# Substitutions in a minibinder against an Actinomycetes carrier domain-containing protein

The target is a carrier domain-containing protein from Actinomycetes.

Target sequence: MADDRQPWQLKIDKEAPSMTEPATAVPVPEPDDVLTGLRDALTDVLDADDLAKIDVGAVDARTPLLSLPVDSLALMELMTRIEDRFRVYIPEDRAYAFTTVGEVVDYVRDKAAAKAARKQG

Starting binder sequence: SPAAQRRRQLVREFRAAKRAGNLAGMRRALRDTLVEYEKGNPVDRIFSQQLIDHMQIQIAEVARKQAAAQ

Predicted starting complex, target first:
Amino acid sequence: MADDRQPWQLKIDKEAPSMTEPATAVPVPEPDDVLTGLRDALTDVLDADDLAKIDVGAVDARTPLLSLPVDSLALMELMTRIEDRFRVYIPEDRAYAFTTVGEVVDYVRDKAAAKAARKQG
Amino acid sequence: SPAAQRRRQLVREFRAAKRAGNLAGMRRALRDTLVEYEKGNPVDRIFSQQLIDHMQIQIAEVARKQAAAQ
């Protein structure tokens, strides 16, 4: 039950790419890259008063989204910035369902991985 | 969906107008969001209403600040 490995750590077990395919950059961002993108987006969408209430640099996967000063307008803009940066889509009902920052990170990486797999097929 | 993409665009326009202190632009984005509400199915209306509620609060805040600065 105490498996603390992220899904991305299982990439080593994946089958090698087809020998006939060109080498491609896998567009699956690392967890820390998604966290950086989320912290950047928080800094961009929150005003000075709200930014003063939190330590953006301390935001990590365990951070509850409800602990952040993000209303519906800020949430939509936050998700849009994440979509634009990582080239993924986050439906509104999913955006409202996230409880932690880690769930956002996992969702972005899962969607990027699914997109990369379709392009290699 | 087109409706969801339209709501995202209206939030972008509203927040850009707010950053610029453009009260008329904020009011236009609210008006357009009200149109999206009227066009929407029940689910779209829930999402549009959440935006409308917050837009109205922020418009009133900006309007008070601009009136006080005159």
């Amino acid at each position: 039950m105490a498996d603390d490995r992220q899904p991305w750590q299982l990439k080593i077990d994946k089958e090698a790419p087809s020998m006939t395919e060109p080498a491609t950059a896998v567009p699956v961002p690392e967890p820390d890259d998604v966290l950086t993108g989320l912290r950047d987006a928080l800094t961009d969408v929150l005003d000075a008063d709200d930014l003063a209430k939190i330590d953006v640099g301390a935001v990590d996967a365990r951070t509850p989204l409800l602990s952040l000063p993000v209303d519906s307008l800020a949430l939509m803009e936050l998700m849009t910035r994440i979509e634009d940066r990582f080239r993924v889509y986050i439906p509104e009902d999913r955006a409202y369902a996230f409880t932690t920052v880690g769930e956002v990170v996992d969702y972005v990486r899962d969607k990027a991985a699914a997109k990369a797999a379709r392009k290699q097929g | 969906s087109p409706a969801a993409q339209r709501r995202r665009q209206l939030v972008r326009e509203f927040r850009a107008a707010k950053r610029a202190g453009n009260l008329a632009g904020m009011r236009r984005a609210l008006r357009d969001t009200l149109v999206e509400y009227e066009k929407g199915n029940p689910v779209d209306r829930i999402f549009s209403q959440q935006l409308i509620d917050h837009m109205q609060i922020q418009i009133a805040e900006v309007a008070r600040k601009q009136a006080a600065a005159q």

All structures and binding outcomes here come from computation, not measurement.

## Trial 1: L51Y

The starting design serves as the first reference. Its L51, on helix 3, rests against target L73. With tyrosine here, predicted affinity falls sharply. No reliable bound arrangement emerges, perhaps because the ring is too bulky for the space that leucine fills.

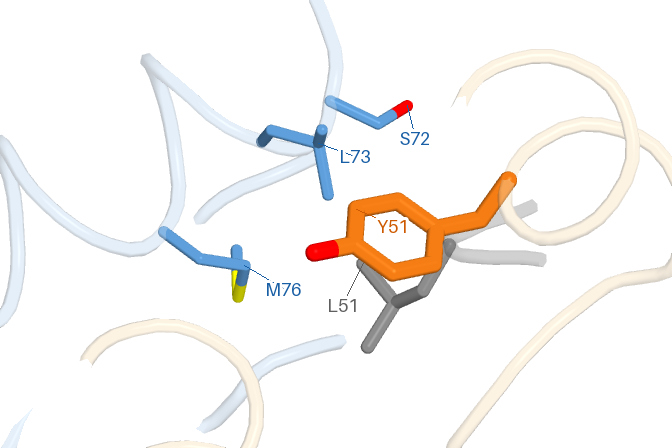
L51Y laid onto the earlier pose, with the old side chain gray, the new one orange, and target S72, L73 and M76 blue. Here and below, any dashes link polar atoms that lie close in one sampled model; the text goes by what most predictions agree on, which may be fewer bonds.

## Trial 2: A4I

Binder A4, on helix 1, only grazes target Y89 and E92. The isoleucine variant scores below the reference and cannot be placed with confidence. A larger, branched side chain may crowd this edge of the interface.

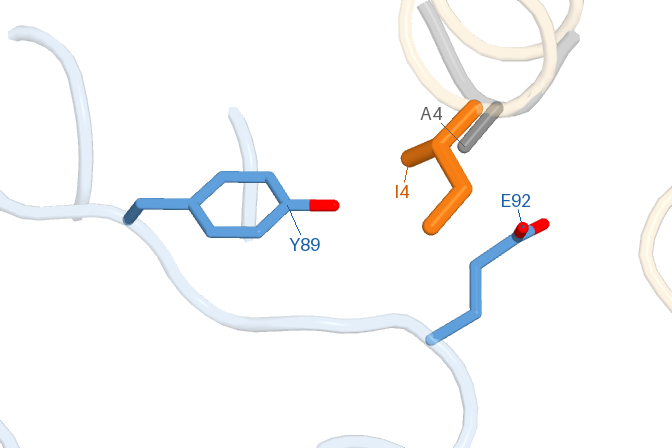
A4I laid onto the earlier pose, beside target Y89 and E92.

## Trial 3: Q50M

On helix 3, binder Q50 lies against target Y96 and hydrogen-bonds to it. Methionine leaves predicted affinity about the same, so the reference stands. It contacts target S72 and Y96, and the added packing may offset the lost hydrogen bond.

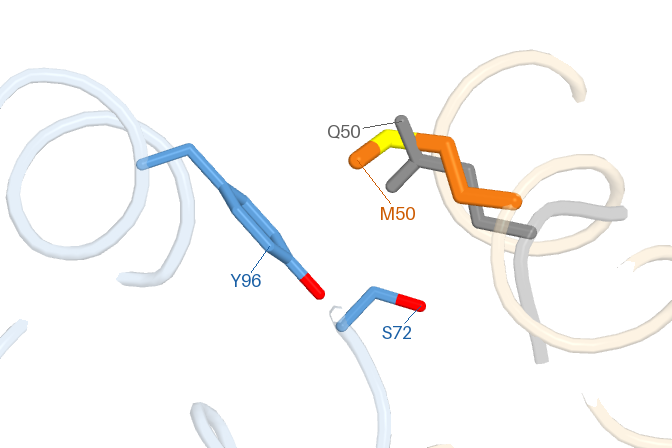
Q50M with target S72 and Y96.

## Trial 4: L51E

Glutamate replaces binder L51, the leucine that meets target L73. The variant is predicted to bind far worse and has no dependable pose. Burying a charge beside a hydrophobic side chain is probably costly. Together with L51Y, this suggests a site suited to a nonpolar residue of moderate size.

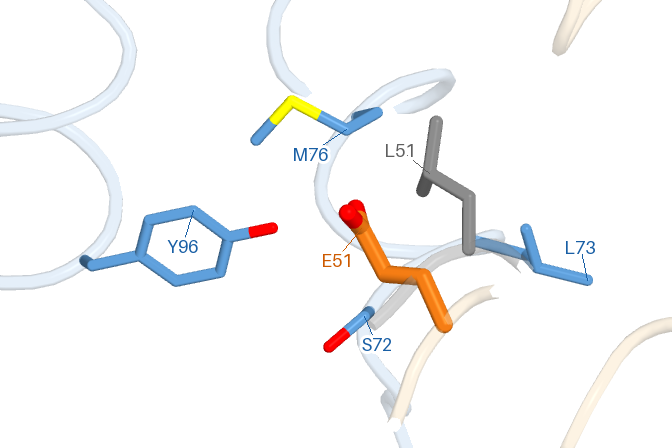
L51E laid onto the earlier pose, among target S72, L73, M76 and Y96.

## Trial 5: F14Y

Binder F14 reaches target L73 from helix 1. Tyrosine scores about level with the reference and is not kept. Its ring makes the same contact, so the extra hydroxyl seems to matter little.

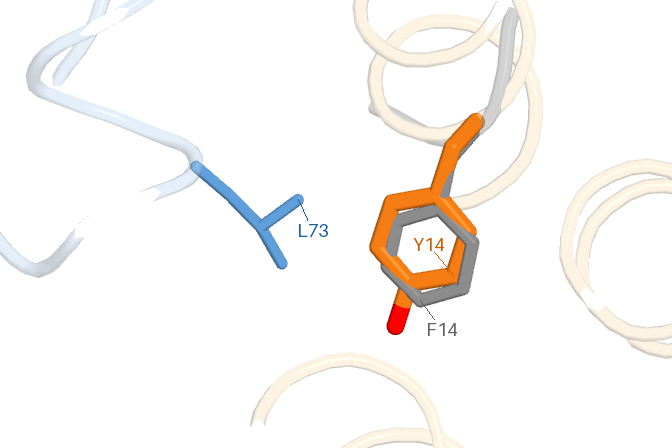
F14Y beside target L73, with the old binder laid onto the new pose.

## Trial 6: R8K and Q58N

Binder R8, on helix 1, forms a salt bridge with target E83 and hydrogen-bonds to target T80 and the I90 backbone. Binder Q58, on helix 3, just brushes target D71 and L73. The double substitution gives a far better predicted binder, which becomes the reference.

K8 retains the E83 and I90 interactions and trades the T80 bond for packing against target M76, while N58 hydrogen-bonds to D71. Elsewhere, binder R12 pairs with target D84 but approaches the like-charged target R81, and binder H54 stops packing against D71. The shorter side chains may fit more comfortably, though neither substitution can be credited alone.

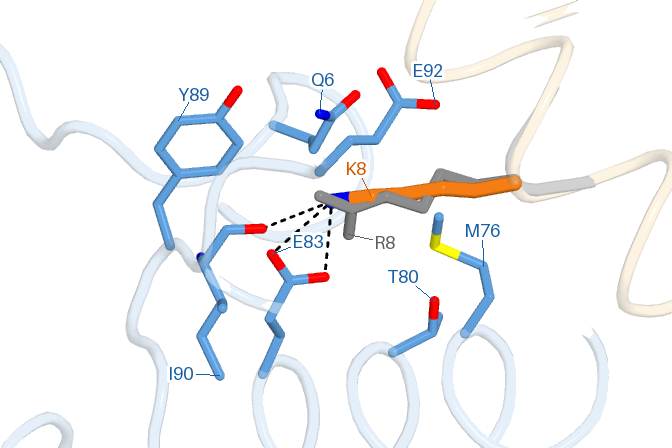
R8K with target Q6, M76, T80, E83, Y89, I90 and E92, the old binder laid onto the new pose.

## Trial 7: Q50I

In the current reference, binder Q50 makes only glancing contact with target Y96. Predicted affinity rises with isoleucine, and the substitution is carried forward. I50 lies against the aromatic side chain, plausibly supplying nonpolar contact where glutamine now offers little. Methionine, by contrast, displaced a well-engaged glutamine in the earlier background, which may explain its neutral result.

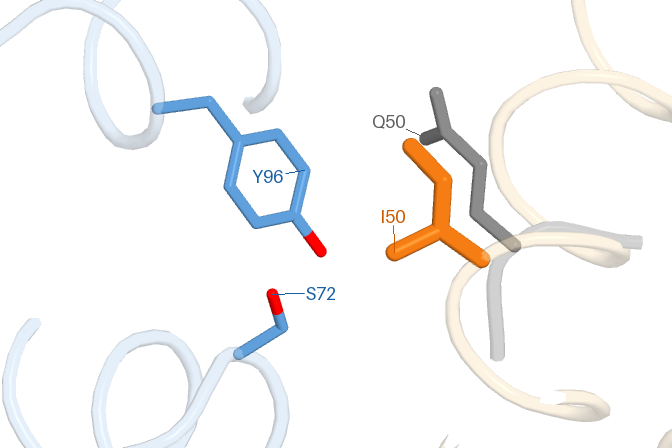
Q50I with target S72 and Y96.

## Trial 8: R12K and F47N

Binder R12, on helix 1, forms a salt bridge with target D84 near target R81. Binder F47, on helix 3, spreads across target E92, D93 and Y96. Together, the substitutions are expected to hurt. K12 has no lasting contact, and N47 engages only E92, through packing and a hydrogen bond. Either the lost ring or the lost salt bridge could be responsible.

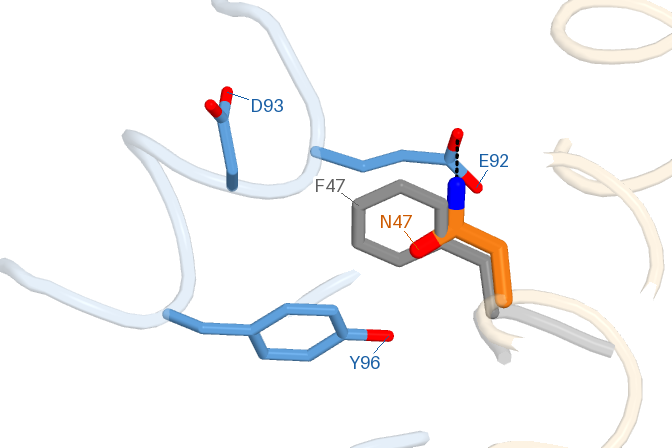
F47N with target E92, D93 and Y96.

## Trial 9: Q5M

Binder Q5, on helix 1, scarcely reaches target Y89. Predicted binding is essentially unchanged with methionine, and glutamine stays. M5 finds no consistent partner, suggesting that this position contributes little.

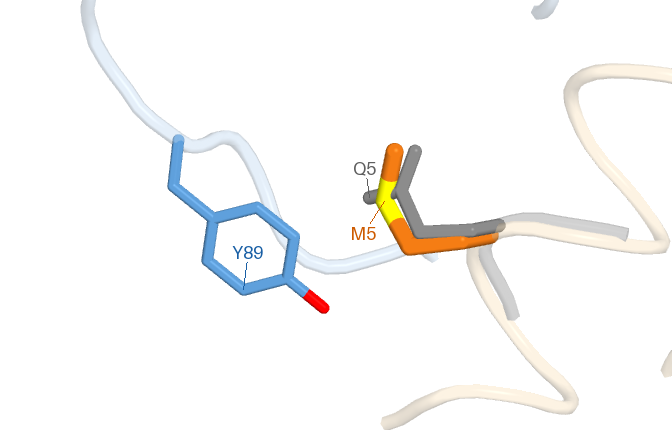
Q5M near target Y89.

## Trial 10: V11Y and M55F

Binder V11, on helix 1, nestles among target L73, M76 and E77, while binder M55 meets L73 from helix 3. This variant scores far below the reference and yields no trustworthy complex. The two rings probably overfill the space around L73, but this trial cannot divide the effect between them.

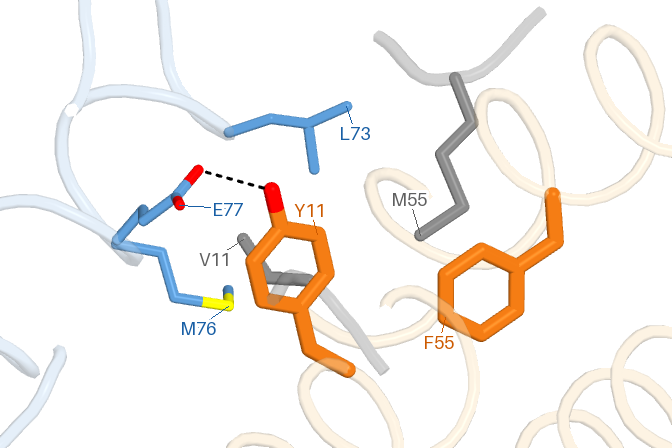
V11Y and M55F with target L73, M76 and E77.

## Trial 11: K8H and R15F

Binder K8 contacts target M76, E83 and the I90 backbone. Binder R15, also on helix 1, lies along target L73, A74 and E77, forming a salt bridge with E77 and a hydrogen bond to the target's V45 backbone. Replacing both gives a poorer predicted binder.

H8 keeps only M76, and F15 touches the same four residues as arginine without its polar bonds. Binder H54 exchanges a hydrogen bond to target S72 for packing against target D71, and binder K65 pairs with target D49. Removing two positive charges that face acidic residues likely outweighs these gains.

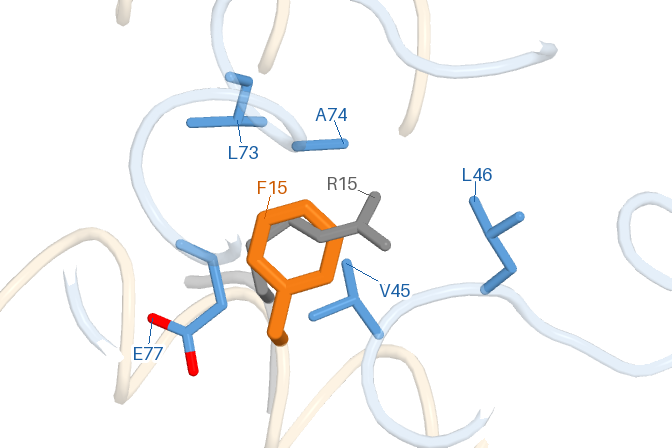
R15F with target V45, L46, L73, A74 and E77.

## Trial 12: V11D

Aspartate takes the place of binder V11 amid target L73, M76 and E77. Predicted affinity falls steeply, and the binder's placement becomes uncertain. The carboxylate would probably lose its surrounding water beside two nonpolar residues while also repelling E77.

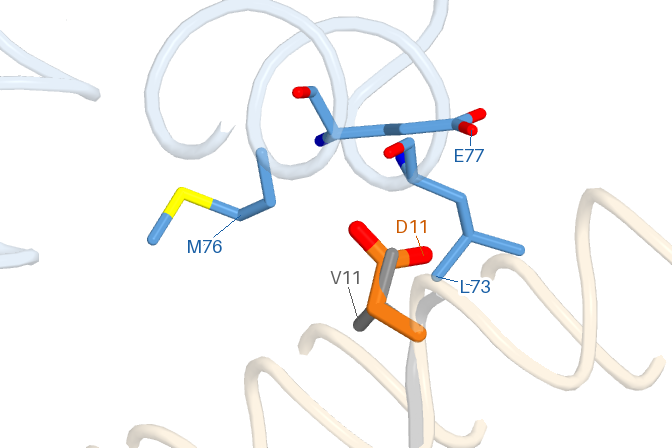
V11D laid onto the earlier pose, with target L73, M76 and E77.

## Trial 13: H54D

Binder H54, on helix 3, touches target S72 and L73 and hydrogen-bonds to S72. The aspartate variant is predicted to bind better and becomes the reference.

D54 sits against target D71 and L73 and hydrogen-bonds to both the side chain and the backbone of S72. That serine lies at the start of a helix, where free backbone NH groups often suit a carboxylate, which may outweigh repulsion from D71. Binder L51 also gains contact with S72, and binder K65 forms a salt bridge with target D49. Binder R12 loses its bridge to target D84, while binder R19 is no longer close to the like-charged target R81.

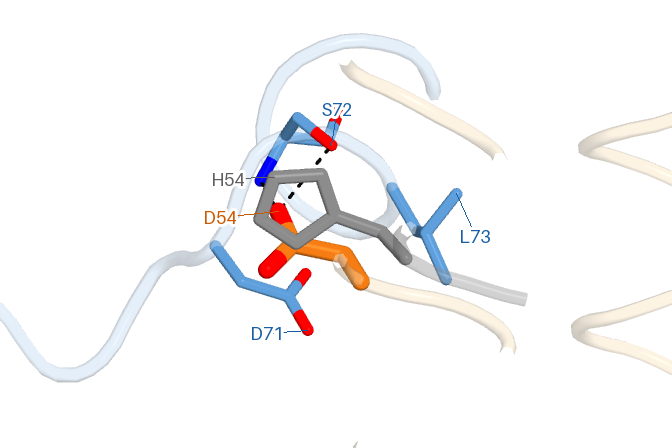
H54D with target D71, S72 and L73.

## Trial 14: F47Y and Q56E

Binder F47 covers target E92, D93 and Y96, whereas binder Q56, on the same helix, has no persistent target contact. The pair makes little difference to predicted affinity and is not adopted. Y47 preserves all three contacts and E56 adds none, consistent with either aromatic ring serving at position 47.

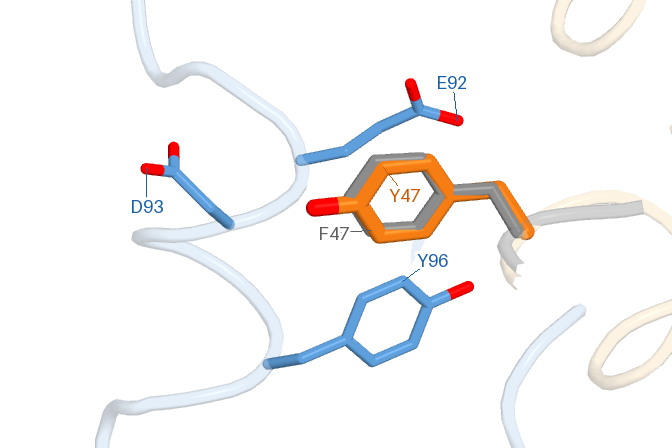
F47Y with target E92, D93 and Y96.

## Trial 15: V11Y

Binder V11 now rests against target L73 and M76. Tyrosine on its own is expected to hurt greatly. Y11 contacts target M76 and E77 and hydrogen-bonds to target T80 and the M76 backbone, but it loses L73, and binder R19 again nears target R81. The new bonds apparently cannot make up for the close fit of valine.

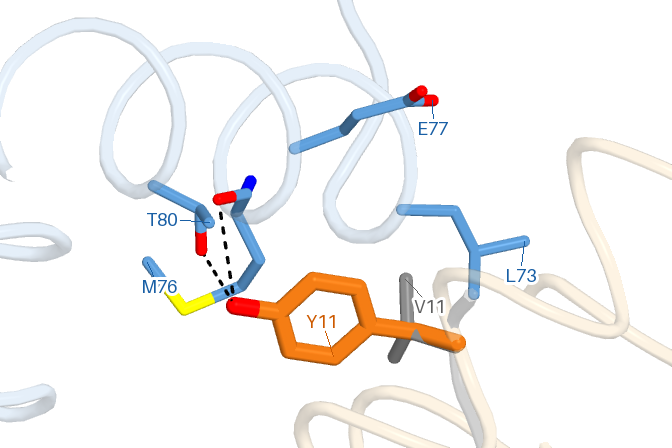
V11Y with target L73, M76, E77 and T80.

## Trial 16: F14M and R15K

Binder F14 touches target L73, and binder R15 engages target L73, A74, E77 and the V45 backbone. The variant scores about the same as the reference, which is retained. M14 only skims L73, and K15 lies against L73 and E77 without arginine's polar bonds. A new salt bridge from binder K18 to target D47 may compensate, though the contacts do not fully explain the tolerance.

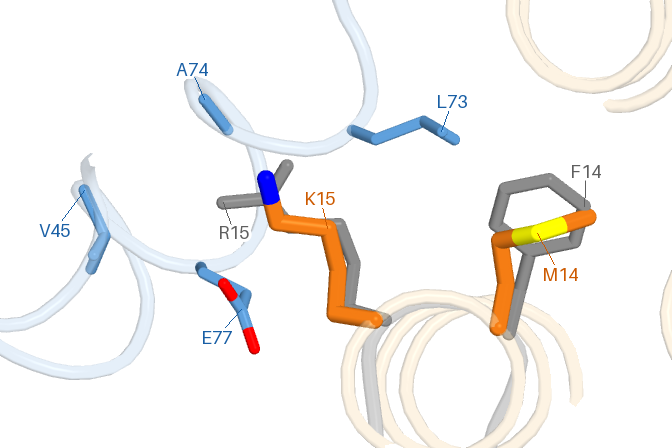
R15K and F14M with target V45, L73, A74 and E77.

## Trial 17: D54L

Binder D54 contacts target D71 and L73 and hydrogen-bonds to target S72. With leucine, the design is a much poorer predicted binder. L54 packs against S72 and L73 but cannot make those bonds. Binder I50 loses target Y96, and binder L51 loses S72 and L73, although binder K8, V11 and R12 gain contacts. The polar link to S72 may therefore help seat helix 3.

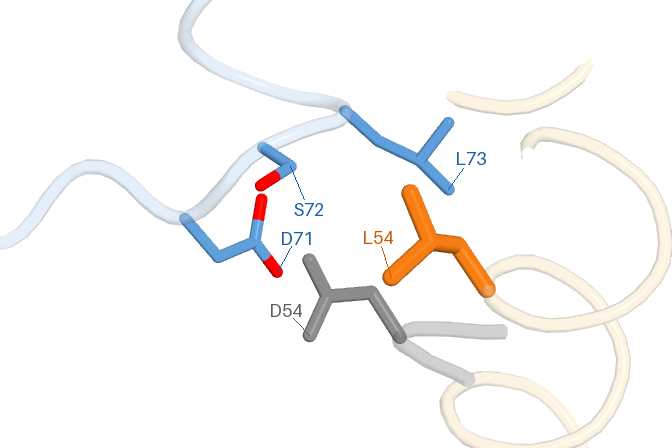
D54L with target D71, S72 and L73.

## The design with R8K, Q50I, H54D and Q58N

The best design overall is the reference from trial 13, which is predicted to bind far better than the start and has a confidently modelled interface.

Final binder sequence: SPAAQRRKQLVREFRAAKRAGNLAGMRRALRDTLVEYEKGNPVDRIFSQILIDDMQINIAEVARKQAAAQ

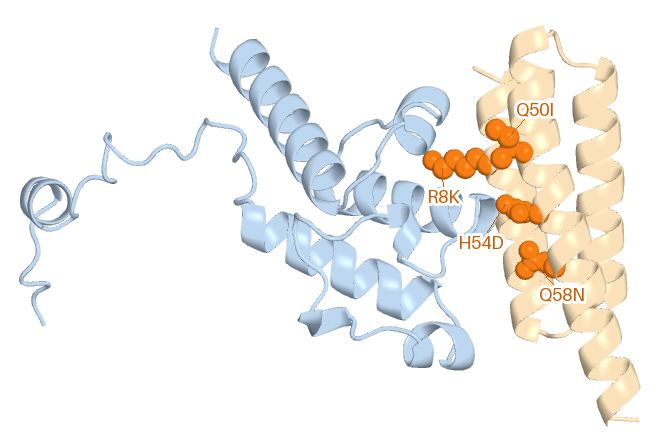
The final complex, with the target pale blue, the binder pale orange and side chains that differ from the start as orange spheres.

The predictions favor a close-fitting nonpolar cluster around target L73, formed by binder V11, F14, L51 and M55. Valine suits position 11 and leucine position 51, while position 14 is more permissive. Beside target Y96, they favor isoleucine at binder position 50 and, less certainly, an aromatic ring at 47.

Around this core, the favored contacts are polar. Binder D54 hydrogen-bonds to target S72, and binder N58 to target D71. Positive side chains at binder positions 7, 8, 15, 19 and 65 meet the target's acidic E92, E83, E77 and D49. The predictions argue against tyrosine or acidic residues at binder positions 11 and 51, a bulky branched residue at 4, leucine at 54, and removing the positive charges at 8 and 15 together.